# Nanobody substitutions against levodione reductase

The target was levodione reductase from Aspergillaceae: MDRNNSVDSLTDEMWDRCIAINLTAPVKLMREVIPIMREQKSGSIVNVGSKAATSGAASGVAYTASKHGLIGATKNVAWRYKQEGIRCNAVCPGGKKIRSMEYKPLKK

The starting nanobody, numbered sequentially along its chain, was: QVQLQESGGGLVQAGGSLRLSCAASGRTDSIILMGWFRQAPGTEREFVAAISWSGVSLYYADSVKGRFTISIDKAKNTVYLQMNSLKPEDTAVYYCAARTTFRRSGKFDYWGQGTQVTVSS

The two are predicted to dock like this:
Amino acid sequence: MDRNNSVDSLTDEMWDRCIAINLTAPVKLMREVIPIMREQKSGSIVNVGSKAATSGAASGVAYTASKHGLIGATKNVAWRYKQEGIRCNAVCPGGKKIRSMEYKPLKK
Amino acid sequence: QVQLQESGGGLVQAGGSLRLSCAASGRTDSIILMGWFRQAPGTEREFVAAISWSGVSLYYADSVKGRFTISIDKAKNTVYLQMNSLKPEDTAVYYCAARTTFRRSGKFDYWGQGTQVTVSS
């Protein structure tokens, strides 16, 4: 699967797709939704993480990098917009649907 | 073009539950974000919840967080809003909306016709 590549088997195409889907798209979507939440001065963003977002041993190199990056983006958005009533967190789907499992709130 | 059809609205007593559905058709491969908005009489339309088409990002208004859950079934091109612990304040017409571009507009491009949800005390 595209998600389980070693660094020496990784192609540029595999890397680019993984980053685009798992990191770039969520960041772009947060950019589009933030204005709505700011106007209402409230809102909660939940990004779907993974064991690979906090462990280097759970998946391939591109997926692991993308999910760690998503946690970083999540923390930055949480910090930037807290004063505006907007929260941003990540959850781990651990074999369950995302709505049945949540992380504790990430440190701001 | 994308067409959206809501269903599942109705009358329910406070504390009850409803599940809204929004079936998307047309160029559904262009959809990046699906969401729900609501409007009560005499108020402005307000954001309720949204989910990325991939399912990797979810967004909720504070007024519904913890009570409403948004989800997606890509095989059916359908987004759901599970509404639990309903309150009279949740009474509104609920609109499904879709966004097909990453352009910095903050607006949804396509809208359904709306489905009425009425919560009696």

Nothing here was measured experimentally; all structures and binding effects were computed predictions.

1. R99L, in the binder's CDR3, appeared highly detrimental to predicted binding compared with the starting design, which remained the reference. R99 had rested against target E32 and formed a salt bridge with it, whereas the mutant could not be placed reliably on the target. Leucine cannot pair with a carboxylate, so the missing charge was a likely cause.

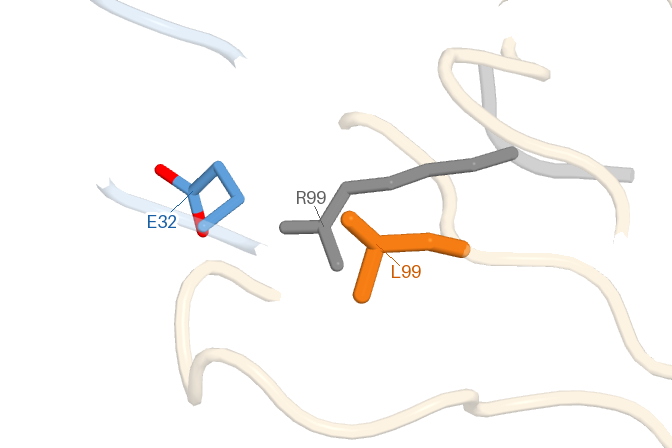
R99L beside target E32, with the old side chain in gray, the new one in orange and the target in blue. Only one of the repeated predictions is pictured each time, with dashes for its possible hydrogen bonds; the discussion ignores those that don't recur across predictions.

2. What Y59F in CDR2 did to predicted binding was strengthen it, and this mutant became the reference. Both rings lay against target L29, M30, V33, M37 and I45, a wholly nonpolar patch spanning a helix and a strand. Phenylalanine probably kept that packing without the cost of burying a hydroxyl. Elsewhere, binder V56 reached target P26, binder D62 lost its hydrogen bond to the backbone of target G43, and binder K65 approached the like charge of target R87.

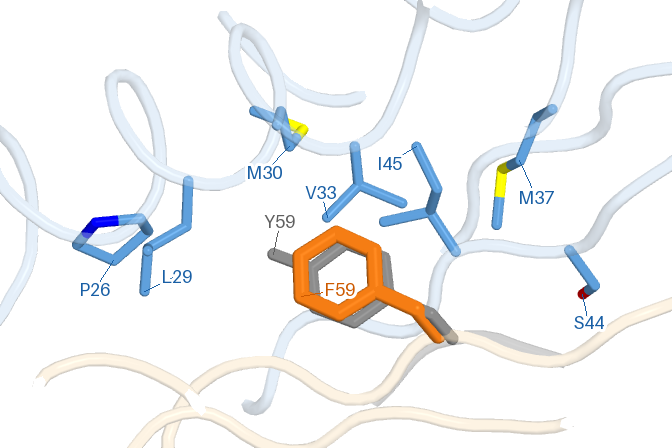
Y59F among target L29, M30, V33, M37 and I45.

3. The binder was altered by V56L in CDR2. Its modelled grip tightened, and the substitution was carried forward. Position 56 kept its main-chain hydrogen bond with target V48, while its packing shifted from target P26 to V48 itself. The longer side chain may have reinforced the backbone pairing with a hydrophobic contact. Binder S57 lost a hydrogen bond to target N47, and binder F102 and R103 gained contacts with target E32.

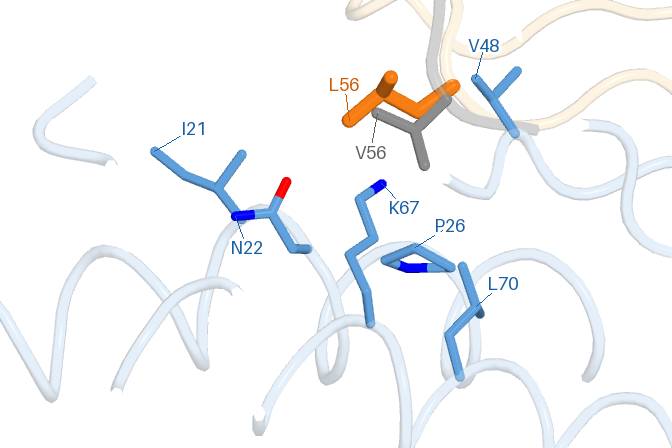
V56L with target I21, N22, P26 and V48.

4. L33G in CDR1, together with L56G, appeared to impair predicted binding severely. Binder L33 had leaned on target L29, which glycine only grazed, and G56 kept the backbone bond to target V48 but lost the packing. Binder I32 and F102 also left target L29, and new contacts elsewhere did not compensate. Removing two leucines probably left the interface underpacked, though this mutant alone could not apportion the loss.

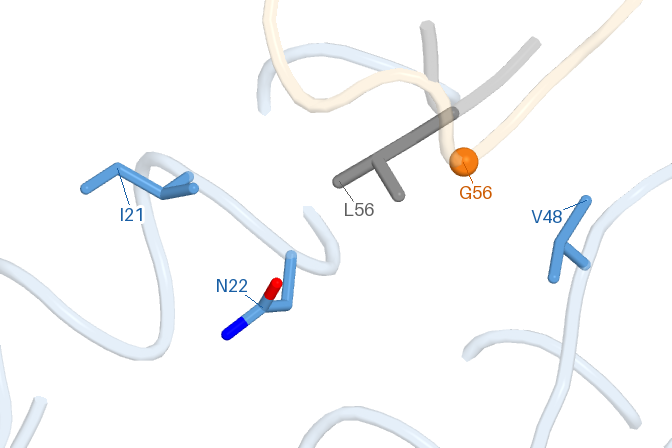
L56G with target I21, N22 and V48.

5. Predicted affinity after F59L was sharply reduced. The binder's phenylalanine had spanned the nonpolar patch from target L29 to I45, and with leucine no dependable binding mode emerged. Hydrophobicity alone seemed insufficient here, perhaps because a small branched side chain covers less surface than a flat ring.

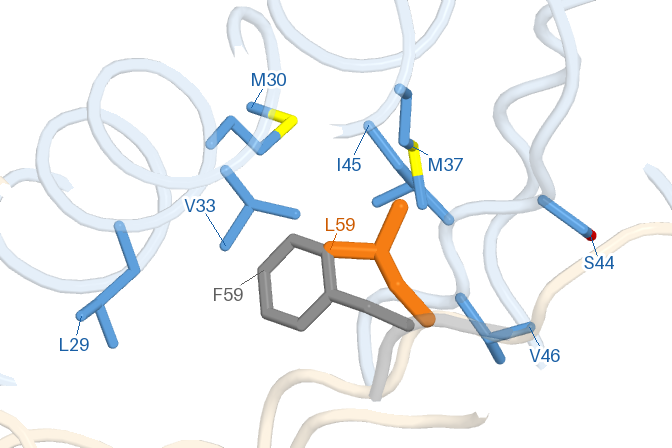
F59L laid onto the earlier design's pose, with target L29, M30, V33, M37 and I45.

6. The L33M/L56G mutant was compared with the reference, and its predicted binding was judged worse. Binder M33 kept contact with target L29 and extended to V33, while binder G56 again retained only the backbone bond to target V48. Binder R103 and R104 lost their backbone hydrogen bonds to target E32, although binder G106 gained one. The setback was milder than with L33G/L56G, suggesting that a substantial nonpolar side chain at 33 was worth having.

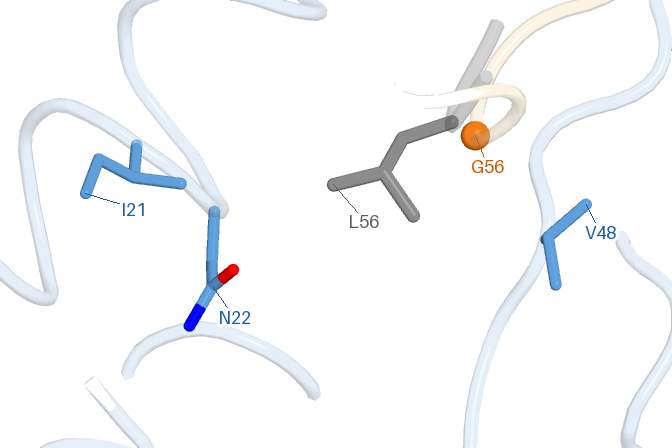
L56G near target I21, N22 and V48.

7. S52V with F59I, both in CDR2, appeared very harmful to computed binding. Binder S52 had only brushed target L29, whereas binder F59 had been seated across the hydrophobic patch, and the mutant had no well-defined position on the target. Loss of the ring was a plausible cause given F59L, but a contribution from the valine could not be excluded.

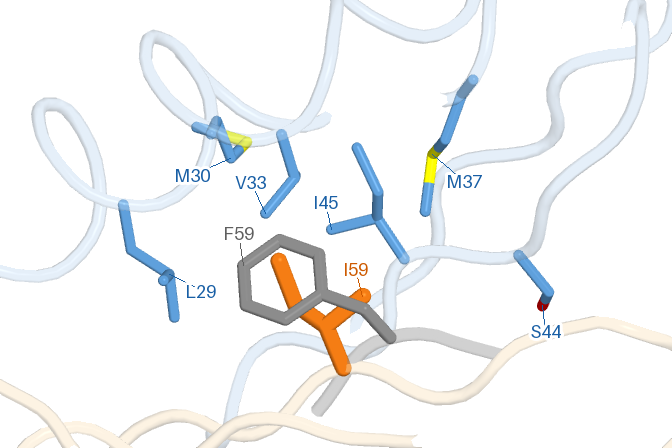
F59I among target L29, M30, V33, M37 and I45.

8. What F59W did to predicted binding was weaken it greatly. The phenylalanine's packing against the target helix and I45 gave way to a complex too uncertain to interpret. Tryptophan is aromatic but considerably larger, so I would infer that the site selected for size and shape as well as for a ring.

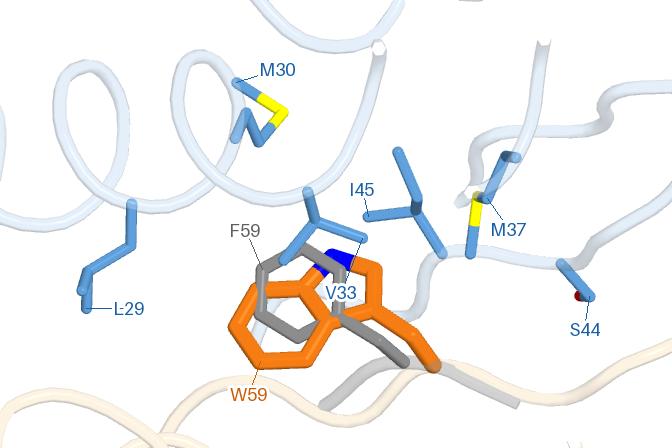
F59W with target L29, M30, V33, M37 and I45.

9. CDR3 was altered by R99Y and F102N, and the binder's modelled hold loosened markedly. Y99 still touched target E32, but with a neutral hydrogen bond in place of the salt bridge. N102 made no lasting contact, where phenylalanine had covered target K28, L29 and E32. Either the lost charge or the lost ring could have been responsible, or both.

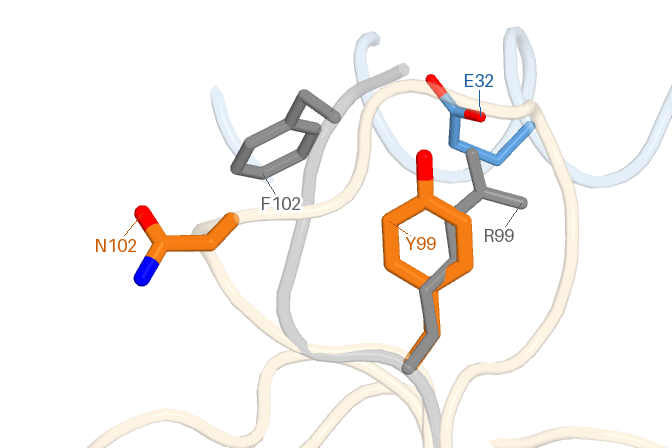
F102N and R99Y with target E32, the old binder laid onto the new pose.

10. L58A in CDR2 appeared to impair predicted binding substantially. Both residues made the same main-chain hydrogen bond with target V46, and binder S57 even regained its bond to target N47, so the contacts did not explain the result. One possibility is that alanine was poorer at holding the extended conformation needed to pair with the target strand.

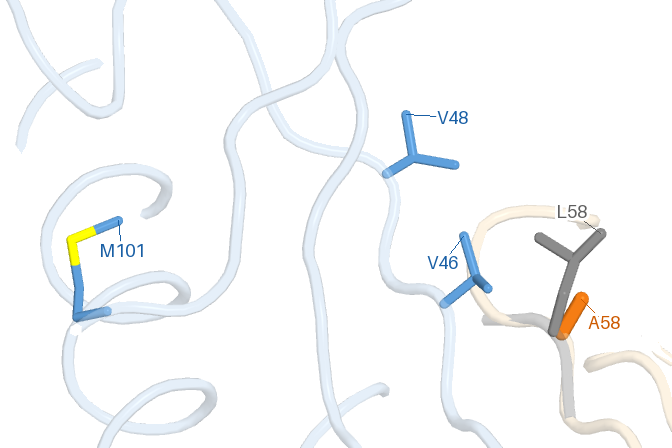
L58A with target V46, V48 and M101.

11. Computed affinity after R99K and F102Y was improved, and both entered the reference. Binder K99 preserved the packing and salt bridge with target E32, and binder Y102 lay on target K28, L29 and E32 just as phenylalanine had. Binder F108 lost contact with target I36. A hydroxyl may suit the charged surroundings of position 102, but the contacts offered no clear reason for the gain, and neither substitution could be credited alone.

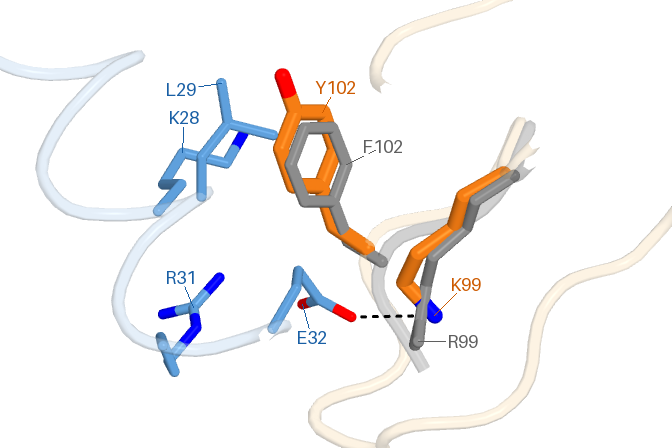
F102Y and R99K with target K28, L29, R31 and E32.

12. Set against this reference, the Y102R mutant was predicted to bind less well. Tyrosine had covered target K28, L29 and E32, whereas arginine found no stable partner, and neighbouring binder R103 and R104 lost their backbone bonds to target E32. A ring probably lay better along this helix than a flexible cation, which target K28 and R31 might also have repelled.

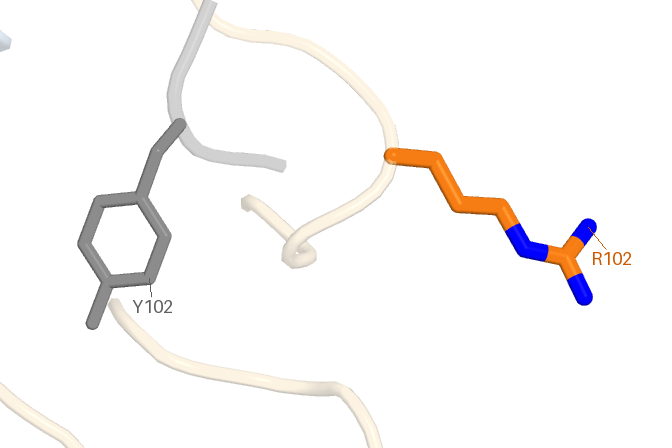
Y102R, with the old binder laid onto the new pose and no target residue near enough to draw.

13. K99G appeared strongly detrimental to modelled binding. Glycine gave up both the packing and the salt bridge with target E32, and the backbone bonds from binder R103 and R104 to that glutamate went too. A new one from binder G106 did not make up the difference. Together with R99L, this pointed to a positive charge at 99 as an anchor for CDR3.

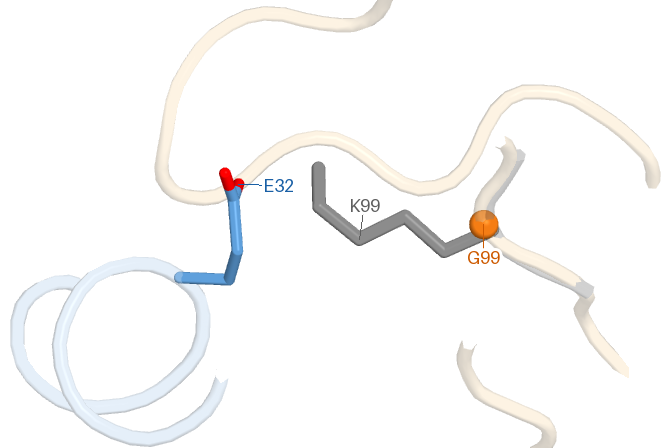
K99G beside target E32.

14. The effect of L33M with L56V was to weaken predicted binding. Binder M33 again touched target V33 as well as L29, while binder V56 kept its backbone bond but moved its packing from target V48 back to P26. Undoing the favorable V56L could have accounted for the decline, leaving the effect of methionine itself unresolved.

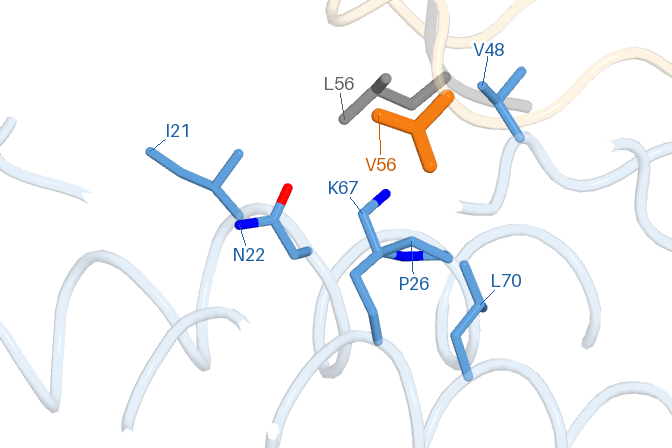
L56V with target I21, N22, P26 and V48.

15. The binder was again altered by F59L, now alongside K99 and Y102, and its predicted grip loosened greatly. This time the contacts could be read: leucine reached only target I45, leaving L29, M30, V33 and M37 on the helix. Binder Y102 also slipped off target L29. This supported the idea that the phenyl ring bridged helix and strand.

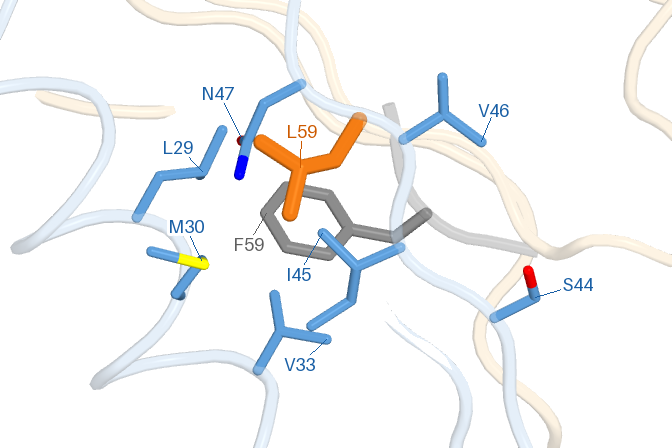
F59L among target L29, M30, V33 and I45.

16. R104G in CDR3 appeared to have essentially no effect on predicted binding, and the reference kept its arginine. Glycine retained the backbone hydrogen bond to target E32 but lost both the packing against target R31 and the proximity of two positive charges. Those changes may have cancelled out. Binder F108 also regained contact with target I36.

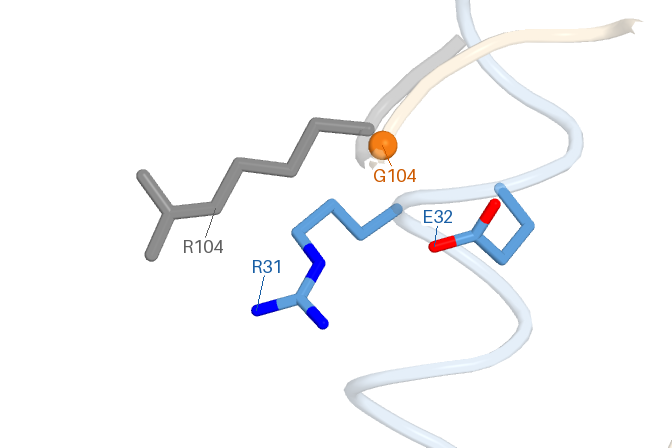
R104G with target R31 and E32.

The best design carried V56L, Y59F, R99K and F102Y, had a confidently modelled interface, and was predicted to bind far better than the starting nanobody: QVQLQESGGGLVQAGGSLRLSCAASGRTDSIILMGWFRQAPGTEREFVAAISWSGLSLFYADSVKGRFTISIDKAKNTVYLQMNSLKPEDTAVYYCAAKTTYRRSGKFDYWGQGTQVTVSS

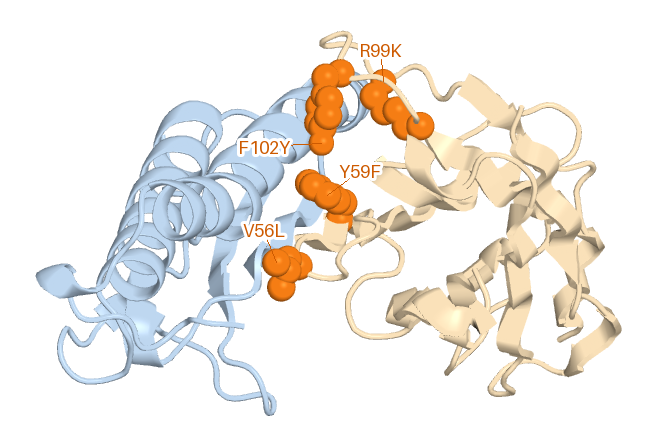
The final complex, with the target in pale blue, the binder in pale orange and the side chains that differ from the start as orange spheres.

Overall, the predictions favored a binder that paired its backbone at 56, 58 and 60 with target V48, V46 and S44 while covering the adjacent helix. Binder position 59 was especially demanding. Phenylalanine suited the nonpolar patch best, tyrosine did less well, and every mutant carrying leucine, isoleucine or tryptophan there fared much worse. Leucine was preferred at binder 56 and 58, and nothing tried improved on leucine at 33, although that position was never varied alone.

In CDR3, the predictions favored lysine or arginine at 99 to pair with target E32, and an aromatic ring at 102 to lie across target K28, L29 and E32. The side chain at binder 104 seemed dispensable. They argued against removing the charge at 99, replacing the ring at 102 with a flexible polar side chain, or trimming the interface leucines to glycine or alanine, even where the backbone hydrogen bonds survived.